Designing a minibinder against an acyl-CoA dehydrogenase domain

A tryptophan on a loop, beside helices bearing both hydrophobic and charged side chains, marked the binding site on this target, the N-terminal domain of an acyl-CoA dehydrogenase from Actinomycetes.

Target sequence: MTATIDLAAHRPGDAELRLRDEVRQFLADQRAAGAFRPRSDAWMSAADPAFSRRLGARGWLGMTLPARYGGHDRSPLERFAVVEELLAAGAPVAAHWIADRQMAPAILRNGTEEQRLRYLPGIARGGTDGTSTADGVTRVVTVLNRFGRMADVHSPEHRGPARRPAP

Starting minibinder, 66 residues in three helices: HPFEKIKEFFDYNFKMISILQKIALKRKQSKKKKEKQKYYIKFRRLLGFLEFISENGFDFVFFLLD

Folding the sequences together gives this model.
Amino acid sequence: MTATIDLAAHRPGDAELRLRDEVRQFLADQRAAGAFRPRSDAWMSAADPAFSRRLGARGWLGMTLPARYGGHDRSPLERFAVVEELLAAGAPVAAHWIADRQMAPAILRNGTEEQRLRYLPGIARGGTDGTSTADGVTRVVTVLNRFGRMADVHSPEHRGPARRPAP
Amino acid sequence: HPFEKIKEFFDYNFKMISILQKIALKRKQSKKKKEKQKYYIKFRRLLGFLEFISENGFDFVFFLLD
Repeated sequence: MTATIDLAAHRPGDAELRLRDEVRQFLADQRAAGAFRPRSDAWMSAADPAFSRRLGARGWLGMTLPARYGGHDRSPLERFAVVEELLAAGAPVAAHWIADRQMAPAILRNGTEEQRLRYLPGIARGGTDGTSTADGVTRVVTVLNRFGRMADVHSPEHRGPARRPAP
Repeated sequence: HPFEKIKEFFDYNFKMISILQKIALKRKQSKKKKEKQKYYIKFRRLLGFLEFISENGFDFVFFLLD
């Protein structure tokens, strides 16, 4: 039910505008520190696990997940605002995107309680240990294999264009 | 085959990020408040749609690969 918000009629409130200002200031600070350069192809060129962990530390990943799973009980509109600001700035979102935007909602709705407790907190933190296993792709493969019987597949950074087996 | 489905899933996400980024940039660059609002609504609708299909789990990859 909460997923059926009338997006066409809703206008930003003061809390959303304040959140956007916070994100913009964070992004300005990151650019001033040389942490990233704005890019129009952030998905292709900017998997940056440290950046994603900094987003998690600010509470900007897993935002709408319940706190029991490491989330922040924020509204979908607050989440939309953060995602829009990140994308408009060309920020490096690739390390967390699939985990945060695709897998977290799927696990929350369709997973078991064990799966939620196992996977959602790490997604909300932007990674648990700074290892490649905190990579959103590994988590996507795990969930897809469970739900769709897809084969075990490594992170996409290990798959390169030449990895594909012939039919 | 499993690799083809994983590749399609990543290709879909790349397309979605690119589309969302273009909309966000058009909103930032728009000169008129009315156009800014149009792109804001487009952004929210598309991102909301992505999240809605993700909540339905199993089929979101296949649903969006056409």

Every interface described here was generated by a model, and every effect on binding was predicted from it, not measured.

At the outset, binder helix 1 lay against the target's Trp43, Trp97, Leu87 and Ala88. Helix 2 covered target Phe80 and Val83, with Glu16 and Arg79 as polar partners. Each variant was compared with the parent sequence, the best design up to that point, and its substitutions were kept only if it ranked higher.

1. K5A with Q21L was predicted to be severely damaging. Binder Lys5 had no lasting contact, whereas Gln21 had hydrogen-bonded to the backbone of target Arg39 and Leu87. Leucine cannot form such bonds, which probably explains why no reliable binding arrangement emerged.

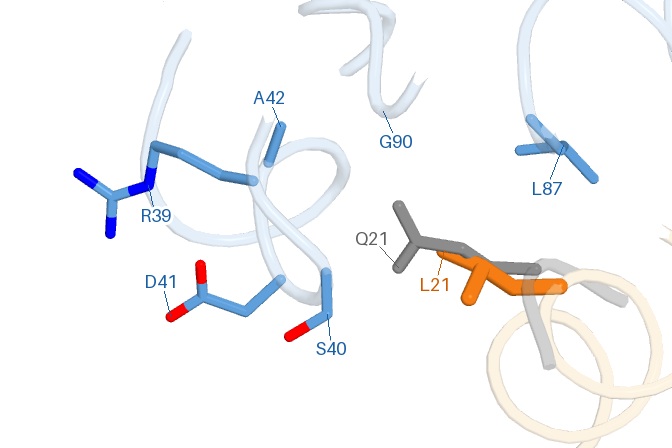
Q21L is shown near target Arg39, Ser40 and Leu87, with the old side chain gray, the new one orange and target residues blue. Each close-up shows one of several predicted models, with close polar atoms joined by dashes; a bond that most other predictions lack is treated as absent in the text.

2. F14D with Q21D came out far behind in the prediction, and the binder could not be placed with confidence. Its Phe14 had rested on target Trp43 and Met44, a poor environment for a carboxylate. At position 21, aspartate also lacked glutamine's reach and its ability to donate hydrogen bonds. Either change could have been responsible.

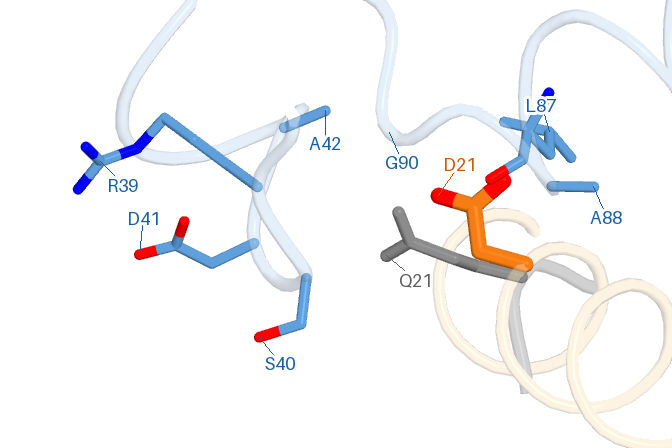
Q21D is overlaid on the parent's pose beside target Arg39, Asp41 and Leu87.

3. With A24G and L47A, computed binding went down sharply, leaving no dependable pose. Binder Ala24 had touched target Ala88, and binder Leu47 had covered target Phe80 and Val83. Both substitutions removed nonpolar surface, and glycine may also have loosened helix 1.

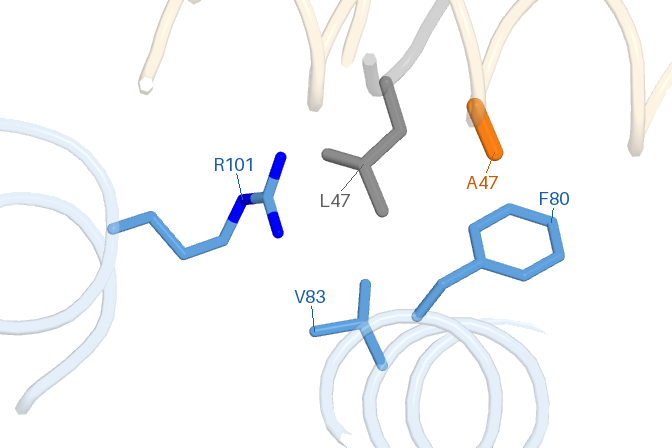
L47A appears with target Phe80, Val83 and Arg101.

4. The variant carrying K7N and L25N ranked lower. Binder position 7 only grazed the target before and after. Binder Leu25, however, had packed against target Ala88, which asparagine merely brushed in a shifted pose. Loss of that hydrophobic contact seemed the likelier cause.

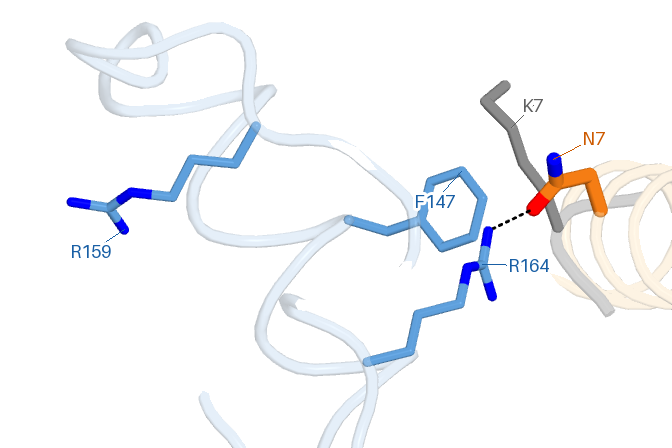
K7N is drawn with target Phe147, Arg159 and Arg164.

5. Y40D and F58E made the modelled interaction much weaker. Binder Tyr40 had lain on target Pro12 and hydrogen-bonded to Glu16. As the pose shifted, aspartate gained a salt bridge to target Arg20 but sat near Glu16 and Glu84, suggesting repulsion. The binder's new Glu58 reached target Asn110, with an effect that could not be separated.

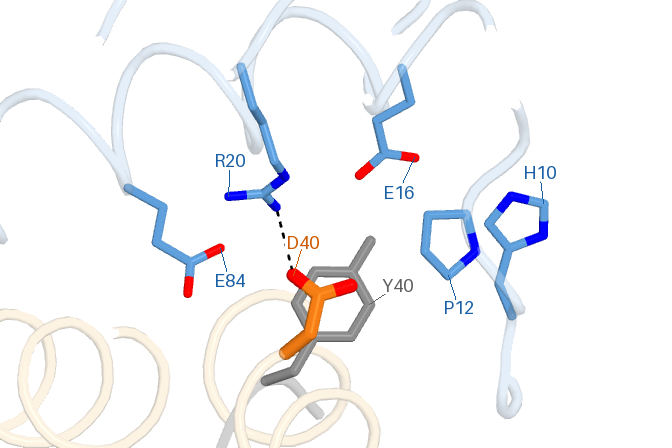
Y40D is shown among target Pro12, Glu16, Arg20 and Glu84.

6. Together, I6Q, R27K and F43R ranked far lower and gave no convincing complex. Binder Ile6 had touched target Arg159, and binder Arg27 had paired with target Glu84. Binder Phe43 had nestled against target Val83, Glu84 and Leu87, so a charge in this partly hydrophobic patch was a plausible, though unisolated, cause.

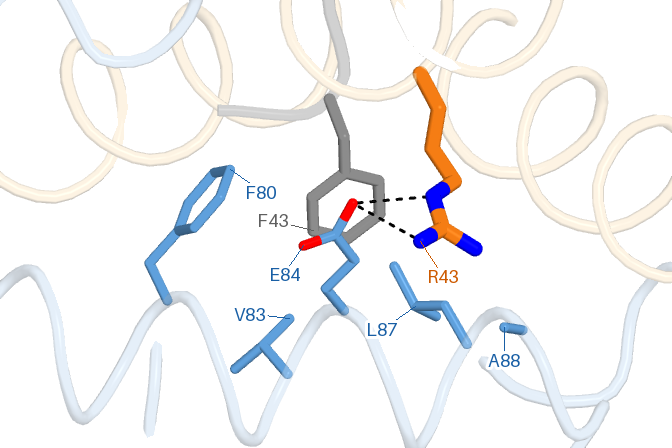
F43R appears beside target Val83, Glu84 and Leu87.

7. F9L with R44Q was predicted to be tolerated, with no real gain, so the parent sequence stayed. Binder Leu9 lost phenylalanine's contacts with target Ile98, Gln102 and Leu144. Binder Gln44 gave up arginine's hydrogen bonds to the backbone of target Leu7 and His10 but still met Leu77 and Phe80. New contacts with target His10 and Arg11 in the shifted pose may have compensated.

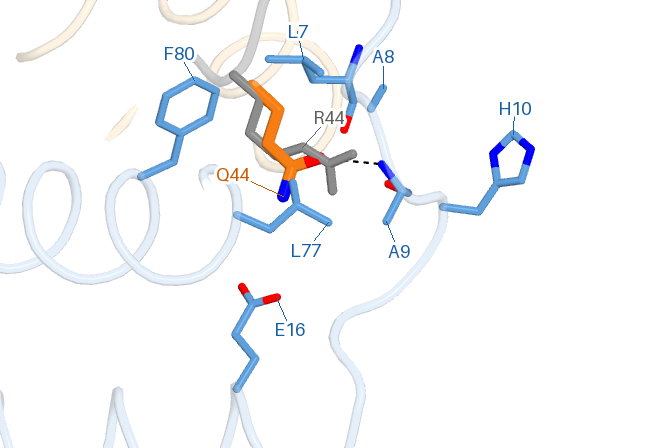
R44Q is drawn with target Leu7, His10, Leu77 and Phe80.

8. R44I, F58L and L64F came out ahead in the prediction, giving a new parent sequence. Binder Ile44 lost arginine's backbone hydrogen bonds but offered a nonpolar surface to target Leu77 and Phe80. The pose shifted, and previously idle positions in binder helix 3 engaged: Leu58 met target Gln102 and Ala106, and Phe64 met target Val140. Better hydrophobic packing was a reasonable explanation for the set as a whole.

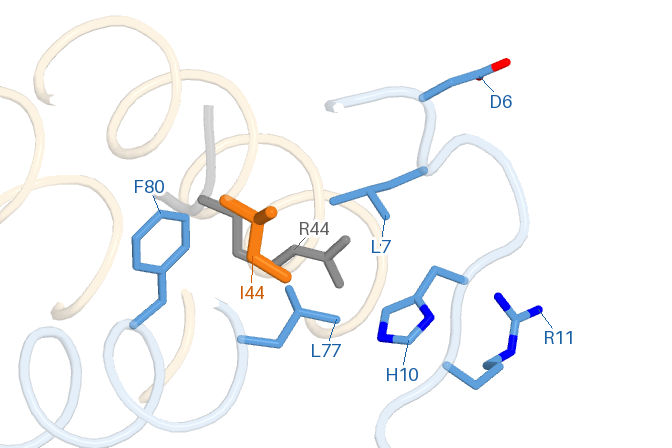
R44I is shown with target Leu7, His10, Leu77 and Phe80.

9. Computed binding fell steeply with I17V and R45F, and the binder's placement became uncertain. Its Ile17 had contacted target Trp43, Leu87 and Trp97, while its Arg45 had only skimmed target Leu7 and Ala8. Valine may have been too short, or phenylalanine ill suited to the interface edge.

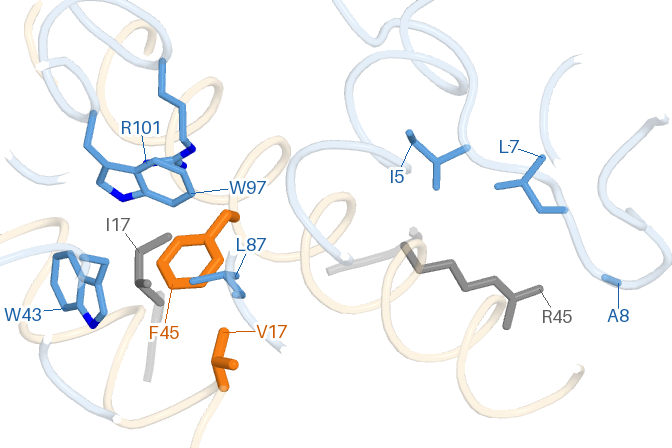
I17V and R45F are overlaid on the parent's pose with target Leu7, Ala8, Trp43, Leu87 and Trp97.

10. F14K, L25I and D59S left the ranking about level and were not kept. Binder Lys14 still leaned on target Trp43, presumably through its hydrocarbon stem, and binder Ile25 preserved the contact with target Ala88. Binder Ser59 scarcely reached target Asn110, replacing an aspartate that had no steady partner.

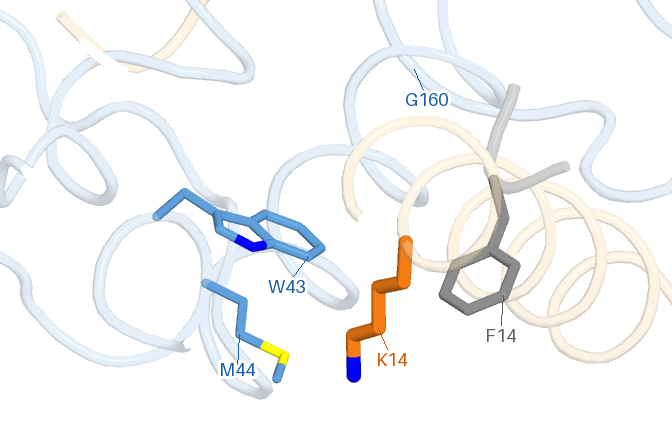
F14K appears next to target Trp43 and Met44.

11. The combination of Y40P, G48N and E51D was predicted to be highly damaging, with no trustworthy pose. Binder Tyr40 had hydrogen-bonded to target His10 and Glu16, and binder Glu51 had formed salt bridges with target Arg79 and Arg101. Proline might have distorted helix 2, aspartate might have fallen short, and asparagine might have crowded target Phe80, which the glycine had just grazed.

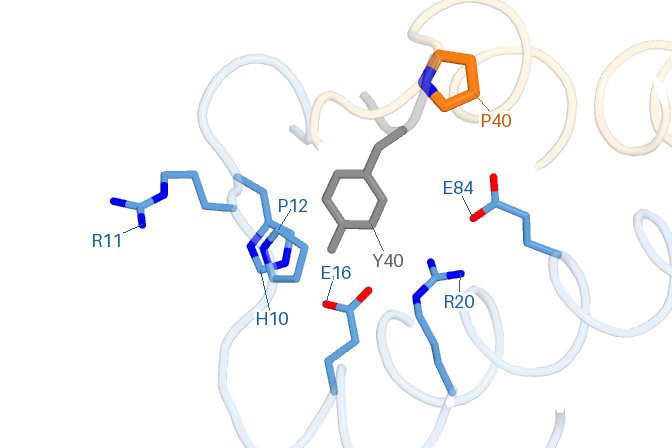
Y40P is drawn with target His10, Arg11, Pro12 and Glu16.

12. With I17R and F62L the modelled interaction got stronger, and both entered the parent sequence. Binder Arg17 retained isoleucine's packing against target Leu87 and Trp97 and added a hydrogen bond to the backbone of Ala42. A long nonpolar stem with a polar tip apparently suited this spot. However, the pose shifted and binder Leu62 lost phenylalanine's contacts around target Ile107 and Asn110, so arginine could not be credited alone.

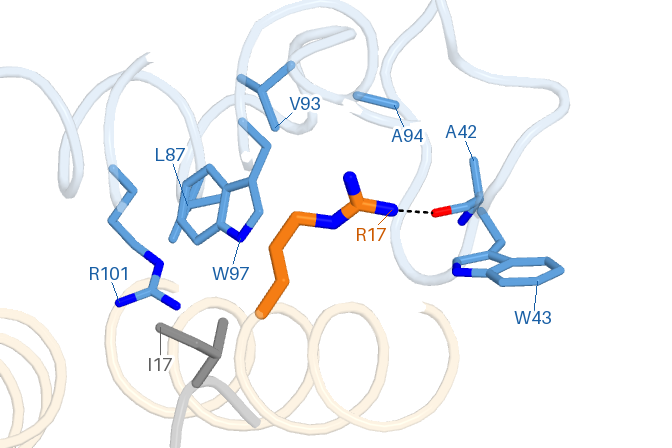
I17R is shown among target Ala42, Trp43, Leu87, Val93 and Trp97.

13. Q21L paired with F60Y ranked far lower, and no binding mode was well supported. The binder again lost the amide that bonded to the backbone of target Arg39 and Leu87. Its Phe60 had lain against target Gln102, Val140 and Leu144, where an added hydroxyl might have imposed a further cost.

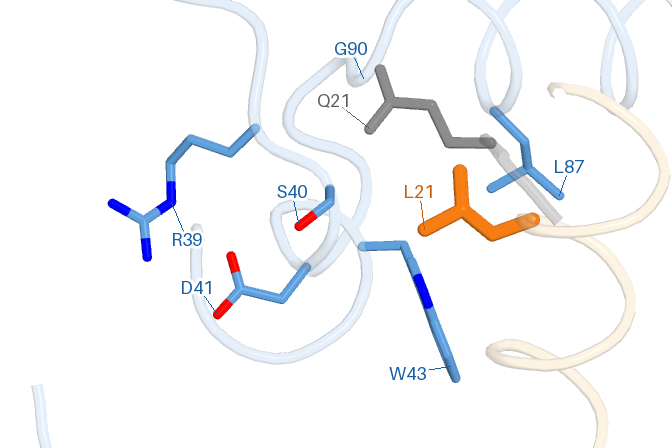
Q21L appears with target Arg39, Ser40, Trp43 and Leu87.

14. L20R and E51D fell far behind in the prediction, without a settled pose. Binder Leu20 had made a hydrophobic contact with target Trp97, which arginine may have disrupted. Binder Glu51 had paired with target Arg79 and touched Phe80, contacts that a shorter acid might not sustain.

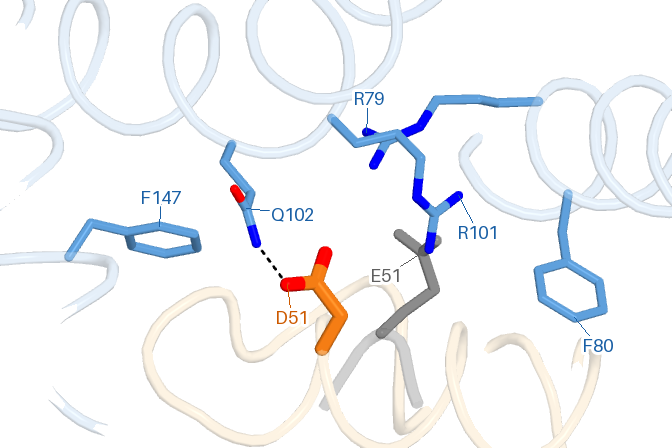
E51D is drawn beside target Arg79, Phe80 and Arg101.

15. Q21K with N56D sent computed binding far down and left the complex ill defined. Binder Asn56 had hydrogen-bonded to target Arg109. Although lysine can donate hydrogen bonds, it probably could not reproduce the way binder Gln21 bridged the backbone of target Arg39 and Leu87.

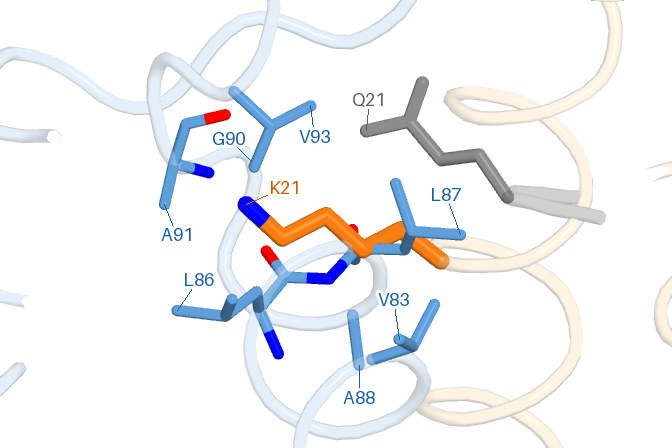
Q21K is overlaid on the parent's pose near target Leu87, Ala88 and Gly90.

16. The modelled interaction became much weaker with L50N and E51R. In a shifted pose, binder Asn50 hydrogen-bonded to target Gln102, whereas leucine had hardly touched the target. Binder Arg51 put a positive charge beside target Arg79 in place of a salt bridge, and this reversal probably outweighed the new bond.

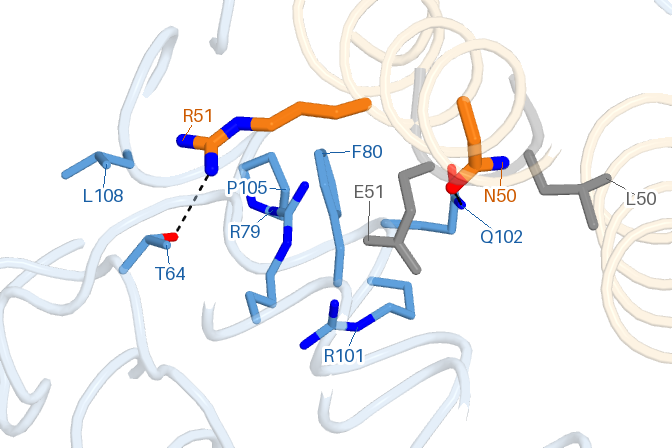
E51R and L50N are shown with target Arg79, Phe80, Arg101 and Gln102.

17. L25N with L65V came out behind in the prediction. Binder Asn25 again made only glancing contact with target Ala88, where leucine had packed. Binder Val65 reached target Tyr119 from a previously unengaged position, but the pose moved and helix 1 lost contacts with target Ser132, Ala134 and Val137. The repeated decline cast suspicion on L25N.

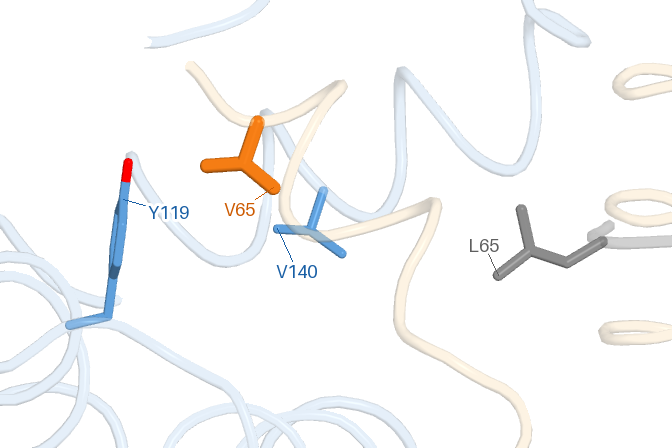
L65V is drawn with target Tyr119 and Val140, the parent being overlaid on the variant's pose.

18. K28R with N56M was predicted to be advantageous, and both were kept. Binder Lys28 had only brushed target Ala88, whereas arginine packed against it and formed a salt bridge with target Glu85, despite nearby Arg24. Binder Met56 lay against target Arg109, replacing asparagine's hydrogen bond. Either new interaction could have supplied the gain.

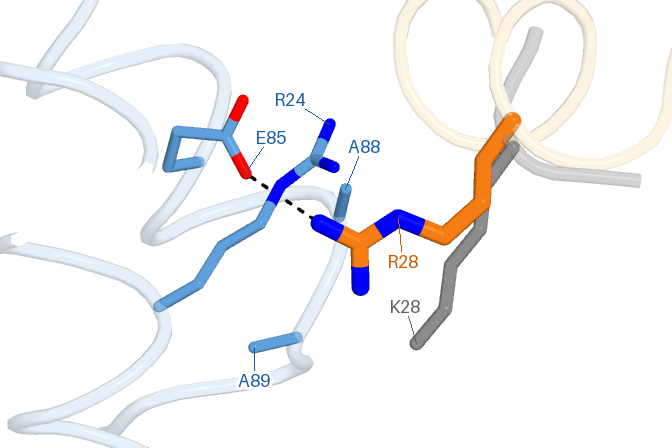
K28R appears with target Arg24, Glu85 and Ala88.

This last variant was the best overall, ranking far above the start with a confidently predicted interface. It carried I17R, K28R, R44I, N56M, F58L, F62L and L64F.

Final sequence: HPFEKIKEFFDYNFKMRSILQKIALKRRQSKKKKEKQKYYIKFIRLLGFLEFISEMGLDFVLFFLD

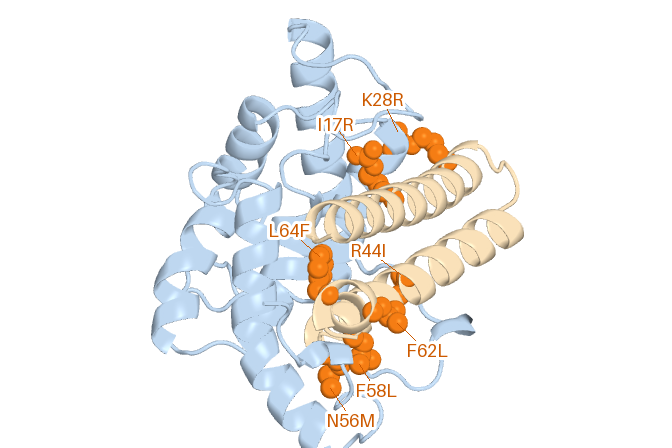
The final complex is shown with the target pale blue, the binder pale orange and side chains that differ from the start as orange spheres.

Because substitutions always came in groups, the preferences of single positions remain inferences. On binder helix 1, the predictions favored glutamine at 21 to bond with the target backbone; every variant with leucine, aspartate or lysine there ranked far lower. They also favored arginine at 17 and leucine at 20 against target Trp97, leucine or isoleucine over asparagine at 25 against target Ala88, and arginine at 28 near target Glu85. Binder positions 9 and 14 appeared more permissive.

On helix 2, the predictions favored tyrosine at 40 for target His10 and Glu16, hydrophobic residues at 43, 44 and 47 over target Leu77, Phe80 and Val83, and glutamate at 51 for target Arg79. Binder Met56 against target Arg109, and nonpolar helix 3 residues facing target Val137 to Leu144, completed the modelled interface. The changes to avoid were aspartate or proline at 40, arginine at 20 or 43, smaller side chains at 17 or 47, and a shortened or reversed charge at 51.